The target is glycyl-tRNA synthetase subunit alpha from Bacteroidota, or possibly one domain of it. The site considered here is a patch of strands and loops carrying aromatic, aliphatic, polar and charged side chains.

Target sequence: MDFKKTFLFFSFLAYCTFQAQTLNLYGGADQDQYLGCLNCDTFDKNSIWNKYSDYGNVYSSKSIWNTYGNYGSSYSTYSPWSSYASYPPVIVDQDGNFFGFLTLNTYKSERSELELAHILCKYHEDIKTDINGWYEKLFR

The binder is an antibody Fv with this starting sequence: VH: QVQLVQSGAEVKKPGASVKVSCKASGYTFTNFVIHWVRQAPGQGLEWMGWIAYDDGDTKYAPRLQDRVTMTRDTSTSTVYMELSSLRSEDTAVYYCARKMLVSDMYWGQGTTVTVSS VL: DVVMTQSPLSLPVTLGQPASISCKSSQSRLDDDQADIINWFQQRPGQSPRRLIYWVSKRASGVPDRFSGSGSGTDFTLKISRVEAEDVGVYYCMQSLDSVSTFGQGTRLEIK

Predicted starting complex, target first:
């Protein structure tokens, strides 16, 4: 006599009204250049953790991991990794809530207090050499 | 206190150029952006572009990009907007507006430019 | 080119009553996970404009809490919970998309 429990349902309750928070990065002097999603998975086209995306590829002009690009060089005033950047990128969620600047510049007013931002600032040199490994370490 | 003081009114003929200045006073930081916005008589606002004061980088509205040039002079804390090949529809009040922090935006008093034959 | 369409263009309101201004964009942002870059501006008679709302719903410094913004996709709204005499003026939305900003045509708010 084997079994059969009939799991009749709970269908999906009609909704789940909460959403996972998506943290987006915007750069440039007027903060309107999209630079990717900070907490998206490695297959998302917008993820900084997708090494094949415009935002995770170390050779892309839109990548914070490109050491020769405007958004990844330690010498660029648009880079999070410059200690004296005038125009570091900002962190904004999908609802438009502002979470501060992603920047090594500790004197920047409204520098982000997010733990993820501090981790990125502390380990950015290591992360860009092993993006997948760091994603697993931080999110899994 | 931050103040943006713009140059005085100008009257120009069609085909000429105009150069409007916007002087920032009351602060020592260079990490700001100046937007330019114009308003024709009885009309709404039109975004013209911005200049990053620190490095001089610019973005222009596509409709104006062939005629507008924005520059800055860091020795005088002054930003300039130049519009060439003027037409009667360029008659407007021209505003500069400073953005330094995400929440902050301060506006100049406006400069009237009249283009008439 | 992005076109921002405001409605109504003229808004007579009784003092103390709510007001609502709609702004529709001809284009939305490319991805659902990106934040909308929407600003709202107020221009009082004879004055330079000032920013009221940025990033759709965030009040700028010094803006009273009777002003609120909302919306997503192509549809955005500015609300004034109780109109005061000092709120007379023209209100503009502005969208930034692909590094280009575009104003709506404006909504004139008047006390009837």
């Amino acid at each position: 006599m084997d079994f059969k429990k009939t799991f009749l349902f709970f269908s999906f309750l009609a909704y789940c009204t909460f959403q996972a928070q998506t943290l987006n990065l915007y750069g440039g002097a007027d903060q309107d250049q999209y630079l990717g999603c900070l907490n998206c998975d490695t297959f998302d086209k917008n993820s900084i953790w997708n090494k094949y995306s415009d935002y995770g590829n170390v050779y892309s002009s839109k990548s914070i991991w490109n050491t020769y690009g405007n958004y990844g060089s330690s010498y660029s005033t648009y880079s999070p990794w410059s200690s004296y950047a005038s125009y570091p990128p900002v962190i904004v969620d999908q609802d438009g809530n502002f979470f501060g600047f992603l920047t090594l510049n500790t004197y920047k007013s409204e520098r982000s207090e997010l733990e993820l931002a501090h981790i990125l600032c502390k380990y950015h040199e290591d992360i860009k050499t092993d993006i997948n490994g760091w994603y697993e370490k931080l999110f899994r | 206190q931050v103040q943006l003081v713009q140059s005085g009114a100008e009257v120009k003929k069609p085909g000429a150029s105009v150069k409007v200045s916007c002087k920032a006073s009351g602060y020592t930081f260079t990490n700001f952006v100046i937007h330019w916005v114009r308003q024709a008589p009885g009309q709404g606002l039109e975004w013209m572009g911005w200049i990053a004061y620190d490095d001089g980088d610019t973005k222009y509205a596509p409709r104006l990009q062939d005629r507008v040039t924005m520059t800055r002079d860091t020795s005088t804390s002054t930003v300039y907007m130049e519009l060439s090949s003027l037409r009667s529809e360029d008659t407007a009040v021209y505003y500069c507006a400073r953005k330094m922090l995400v929440s902050d935006m301060y506006w100049g008093q406006g400069t009237t430019v009249t283009v008439s034959s | 080119d992005v076109v921002m369409t405001q409605s109504p263009l003229s808004l007579p309101v009784t003092l103390g009553q709510p007001a609502s201004i709609s702004c529709k964009s001809s284009q939305s942002r490319l991805d659902d996970d990106q934040a909308d870059i929407i600003n709202w501006f107020q221009q009082r008679p004879g004055q330079s404009p000032r920013r009221l709302i940025y990033w759709v719903s965030k009040r700028a410094s010094g803006v009273p809490d009777r002003f609120s913004g909302s919306g997503s996709g192509t549809d955005f709204t500015l609300k004034i919970s109780r109109v005061e005499a000092e709120d007379v003026g023209v209100y503009y939305c502005m969208q930034s998309l692909d590094s280009v900003s575009t104003f709506g045509q404006g909504t004139r708010l008047e006390i009837k």

Residues are numbered sequentially along each chain, not by an antibody numbering scheme. All structures and all effects of mutation are computed, not measured. Each variant is made from the running best, initially the starting design, and compared with it.

The first variant carries heavy-chain A52Q, in CDR-H2. The starting design cannot be placed reliably on the target, so the alanine has no assignable contacts. When introduced into this binder, A52Q is predicted to impair binding. The variant's placement is also uncertain, leaving no structural explanation, and the starting design is retained.

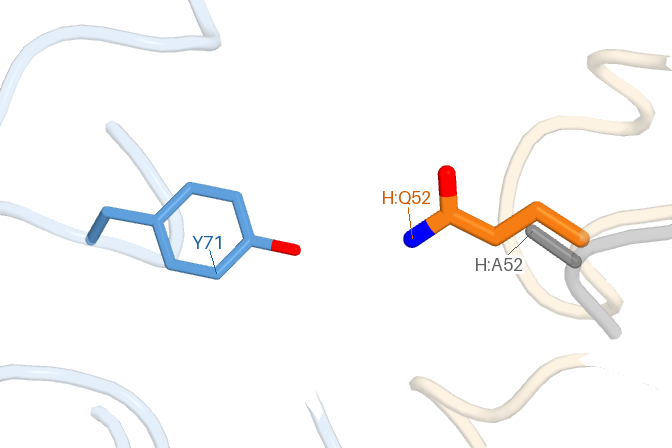
Heavy-chain A52Q and target Y71, with the old binder overlaid on the new pose, the old side chain in gray, the new one in orange and the target residue in blue. Dashes in these pictures mark polar contacts in a single prediction; a bond that most other predictions lack is treated as absent in the text.

Heavy-chain N31D changes a CDR-H1 asparagine whose contacts are likewise undefined. Predicted affinity for this variant goes up sharply. The complex now has a well-defined arrangement, in which the aspartate rests against target S86 and forms a salt bridge with target K108. Aspartate adds a negative charge with little change in size, and its pairing with the lysine probably helps fix the antibody's orientation. This variant becomes the running best.

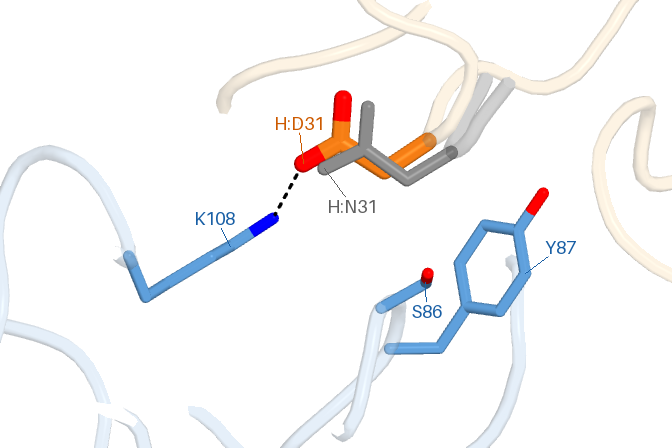
Heavy-chain N31D with target S86, Y87 and K108.

Heavy-chain V33I enlarges a CDR-H1 valine that lies against target A29. The mutant should, by prediction, bind far less avidly than the running best. It no longer has a dependable position on the target. Isoleucine adds only one carbon, which suggests a close fit with little spare room. Valine is kept.

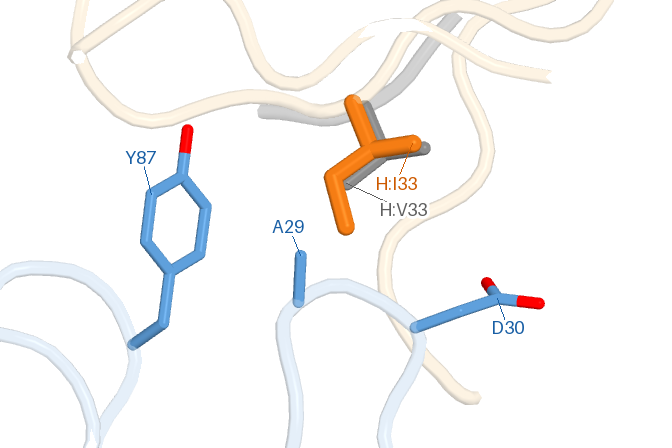
Heavy-chain V33I, overlaid on the earlier pose, with target A29, D30 and Y87.

Heavy-chain Y53W replaces a CDR-H2 tyrosine that makes a backbone hydrogen bond with target Y87. The computed verdict on this change is that it is strongly destabilizing for binding. The model yields no reliable complex. A backbone bond does not by itself explain a side-chain preference, but the larger indole may be hard to accommodate without shifting the loop. The mutation is dropped.

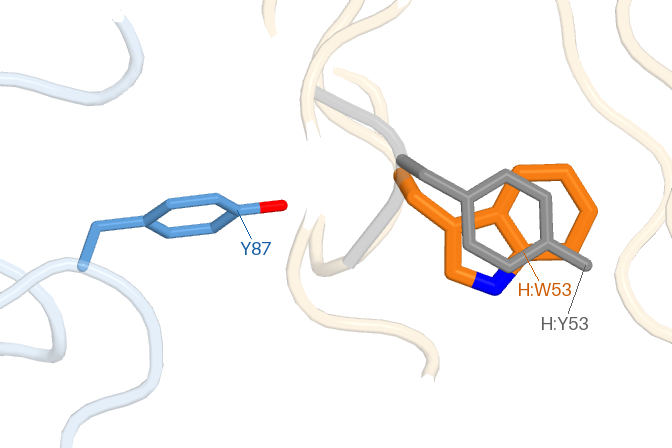
Heavy-chain Y53W, overlaid on the earlier pose, with target Y87.

Heavy-chain K99S shortens a CDR-H3 lysine that forms a salt bridge with target D30 and a hydrogen bond to that residue's backbone. The variant is expected to show much weaker binding than the running best. Its binding mode becomes uncertain. Serine has neither the charge nor the reach of lysine, so the target carboxylate probably loses an important partner. Lysine stays.

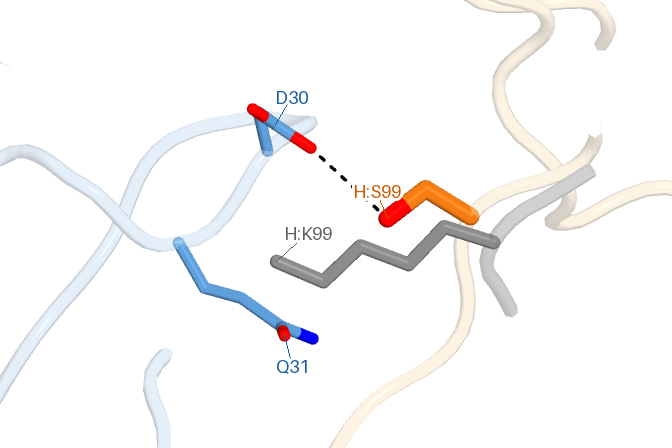
Heavy-chain K99S with target D30 and Q31.

Heavy-chain A52V returns to the CDR-H2 alanine, which in the running best sits against target Y87. Introducing this mutation severely impairs modelled binding. No new contacts can be assigned with confidence. A methyl group may be what lets the loop approach the target tyrosine closely, whereas branched valine would push the two apart. The running best is unchanged.

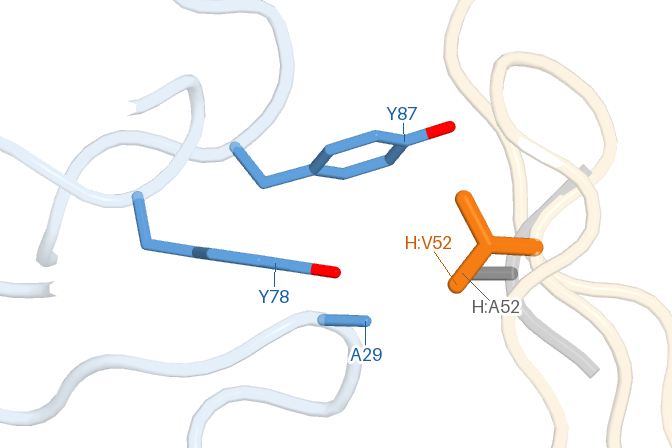
Heavy-chain A52V with target A29, Y78 and Y87.

Light-chain K58L alters a CDR-L2 lysine that contacts target G96 and hydrogen-bonds to target N97. Predicted affinity falls steeply. The antibody loses its well-defined placement. Leucine keeps some hydrocarbon surface but its side chain cannot donate a hydrogen bond, which likely makes it a poor match for this polar target loop. The mutation is not carried forward.

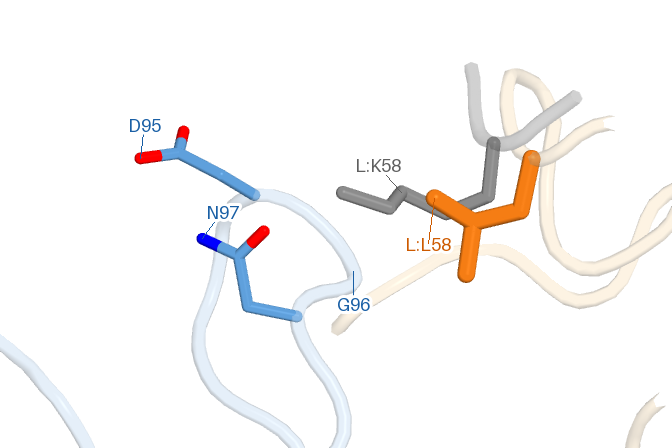
Light-chain K58L with target D95, G96 and N97.

Heavy-chain A52Y puts an aromatic ring in place of the methyl group that meets target Y87. The mutant is predicted to bind much less avidly than the running best. Again the model cannot settle on a complex. Glutamine, valine and tyrosine differ in chemistry, yet all are larger than alanine and all fare worse, so limited space is the simplest inference. Alanine is retained.

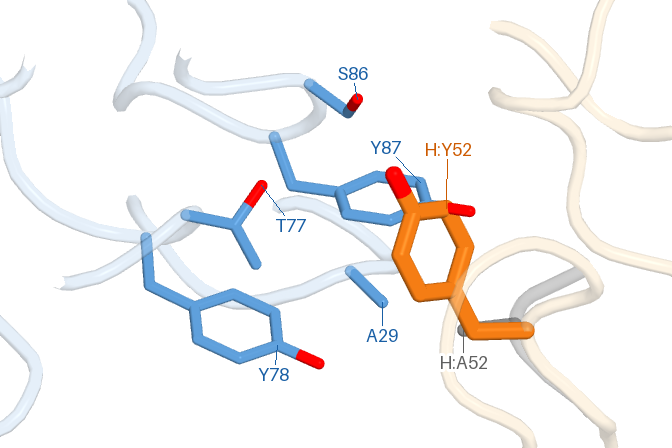
Heavy-chain A52Y, overlaid on the earlier pose, with target A29, T77, Y78, S86 and Y87.

Light-chain S96R replaces a CDR-L3 serine in contact with target D32. The change is computed to be highly destabilizing for binding. The resulting structure is too uncertain to show what the arginine touches. Although it could in principle pair with the aspartate, its bulk probably crowds a spot where serine already reaches the target. Serine stays.

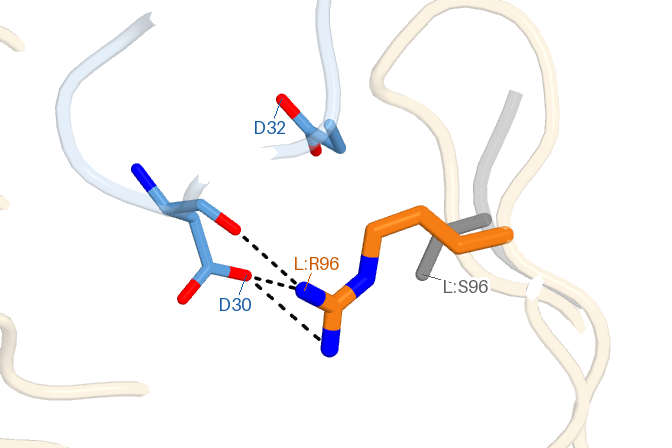
Light-chain S96R with target D30 and D32.

Heavy-chain D55V changes a CDR-H2 aspartate that hydrogen-bonds to target Y78. This variant is expected to show stronger binding than the running best. Valine gives up the hydrogen bond and instead nestles against target T77 and Y87. Nonpolar contact with the threonine and the aromatic residue may be worth more than a bond made by a carboxylate that is costly to strip of water. D55V joins heavy-chain N31D in the running best.

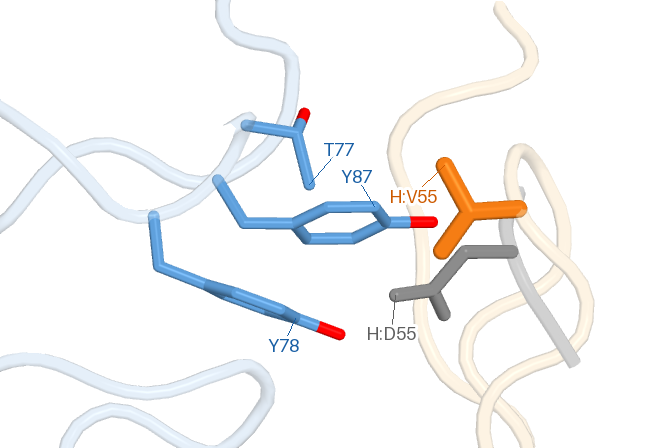
Heavy-chain D55V with target T77, Y78 and Y87.

Light-chain Q34P substitutes a CDR-L1 glutamine that lies against target Y34. When introduced into this binder, it improves predicted binding. Proline keeps the contact with target Y34, while heavy-chain L101 gains packing with target Y26 and Q31 and a backbone hydrogen bond to the latter. A close approach of like charges between light-chain D33 and target D44 disappears. Also lost are the contact of light-chain D31 with target K45 and the hydrogen bond from heavy-chain K99 to the target D30 backbone. Proline suits aromatic surfaces and stiffens loops, so it may favor a better overall seating. Q34P is carried forward.

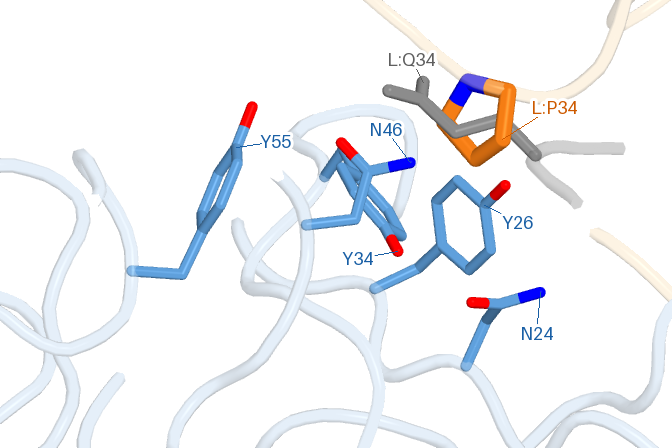
Light-chain Q34P with target N24, Y26, Y34, N46 and Y55.

Heavy-chain Y53P revisits the CDR-H2 tyrosine with the backbone hydrogen bond to target Y87. According to the prediction, the mutant should bind more avidly than the running best. Proline only grazes target Y87, but heavy-chain T30 gains a backbone hydrogen bond to that residue, and heavy-chain D31 adds packing and a backbone hydrogen bond with target K108. In exchange, heavy-chain D31 leaves target S86, and heavy-chain F32 and V33 lose their respective backbone bond and packing with target Y87. Taken with the tryptophan result, this suggests that a compact, rigid residue lets neighboring CDR-H1 settle more favorably than a bulky ring does. Y53P enters the running best.

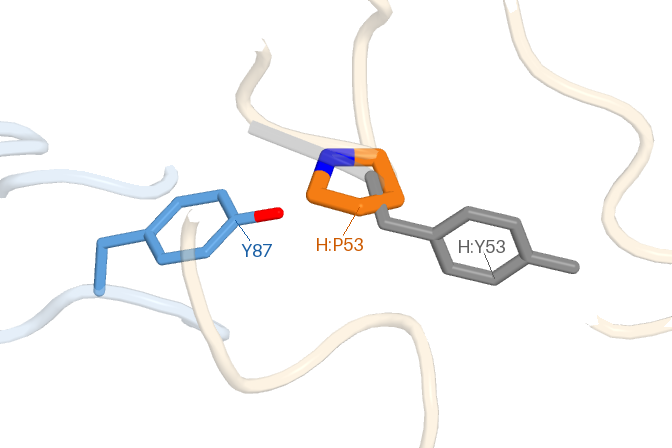
Heavy-chain Y53P with target Y87.

Light-chain V100Q changes a CDR-L3 valine that only brushes target D32. The computed verdict is that this change is about neutral for binding. Glutamine makes the same marginal contact, so the position probably lies too near the edge of the interface for the swap to matter. Valine is kept.

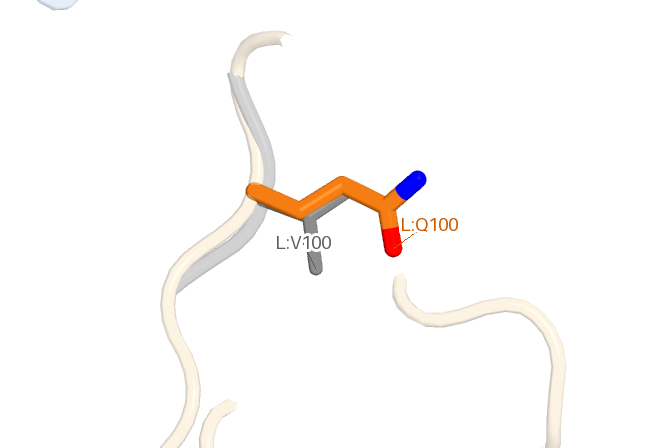
Close-up of light-chain V100Q.

Heavy-chain L101I replaces a CDR-H3 leucine that contacts target Y26 and Q31 and makes a backbone hydrogen bond with the latter. The variant is expected to show binding roughly on par with the running best. Isoleucine preserves these interactions and also reaches target V90, and heavy-chain V33 regains contact with target Y87. The added contacts bring no clear benefit, suggesting that either isomer fills this site adequately. Leucine is retained.

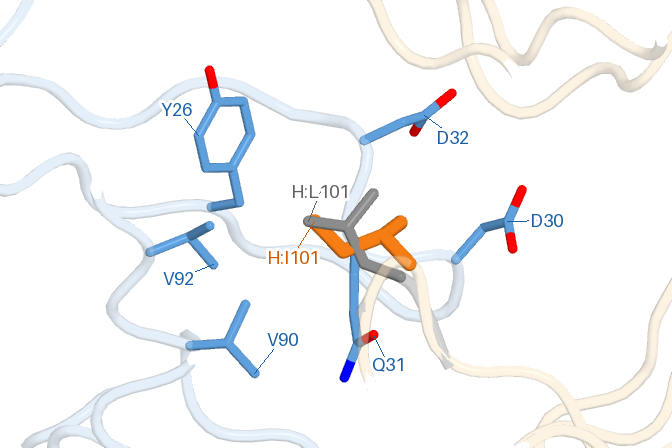
Heavy-chain L101I with target Y26, D30, Q31, D32, V90 and V92.

The best design overall combines heavy-chain N31D+Y53P+D55V with light-chain Q34P. Its interface is modelled with confidence, and its predicted binding is far better than that of the starting design.

Final sequence: VH: QVQLVQSGAEVKKPGASVKVSCKASGYTFTDFVIHWVRQAPGQGLEWMGWIAPDVGDTKYAPRLQDRVTMTRDTSTSTVYMELSSLRSEDTAVYYCARKMLVSDMYWGQGTTVTVSS VL: DVVMTQSPLSLPVTLGQPASISCKSSQSRLDDDPADIINWFQQRPGQSPRRLIYWVSKRASGVPDRFSGSGSGTDFTLKISRVEAEDVGVYYCMQSLDSVSTFGQGTRLEIK

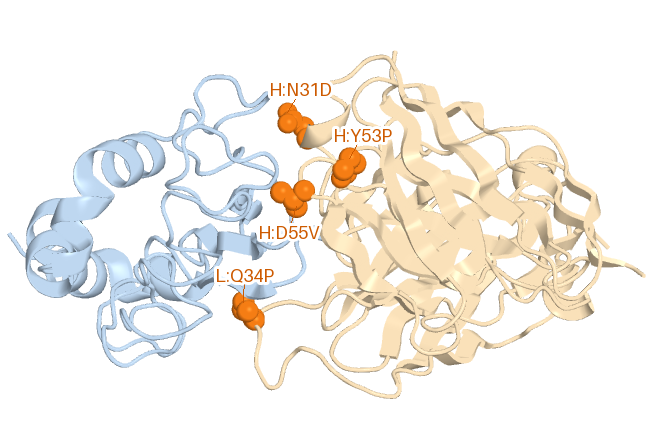
The whole final complex, with the target in pale blue, the binder in pale orange and the side chains that differ from the start as orange spheres.

For this target, the predictions favor complementary charges at two points: an acid at heavy-chain position 31 for target K108, and a long basic side chain at heavy-chain position 99 for target D30, which heavy-chain H35 and W50 also contact. Around target A29, T77 and Y87 they favor compact nonpolar residues, namely heavy-chain V33, A52, P53 and V55. Nearby, heavy-chain D54 and D57 supply hydrogen bonds in the model, though neither is varied here.

The modelled interface also rests on hydrophobic heavy-chain M100, L101 and V102 and light-chain W55, which together cover target Y26, V92, F98 and F101, with leucine or isoleucine serving about equally at heavy-chain position 101. On the light chain, the predictions favor proline at position 34 against target Y34, a hydrogen-bonding lysine at 58 for target N97, and a small residue at 96 beside target D32, which also hydrogen-bonds with light-chain R29, D98 and S99. They disfavor removing either interface lysine, and adding bulk at heavy-chain positions 33, 52 or 53 or light-chain position 96, even where the larger side chain looks chemically complementary.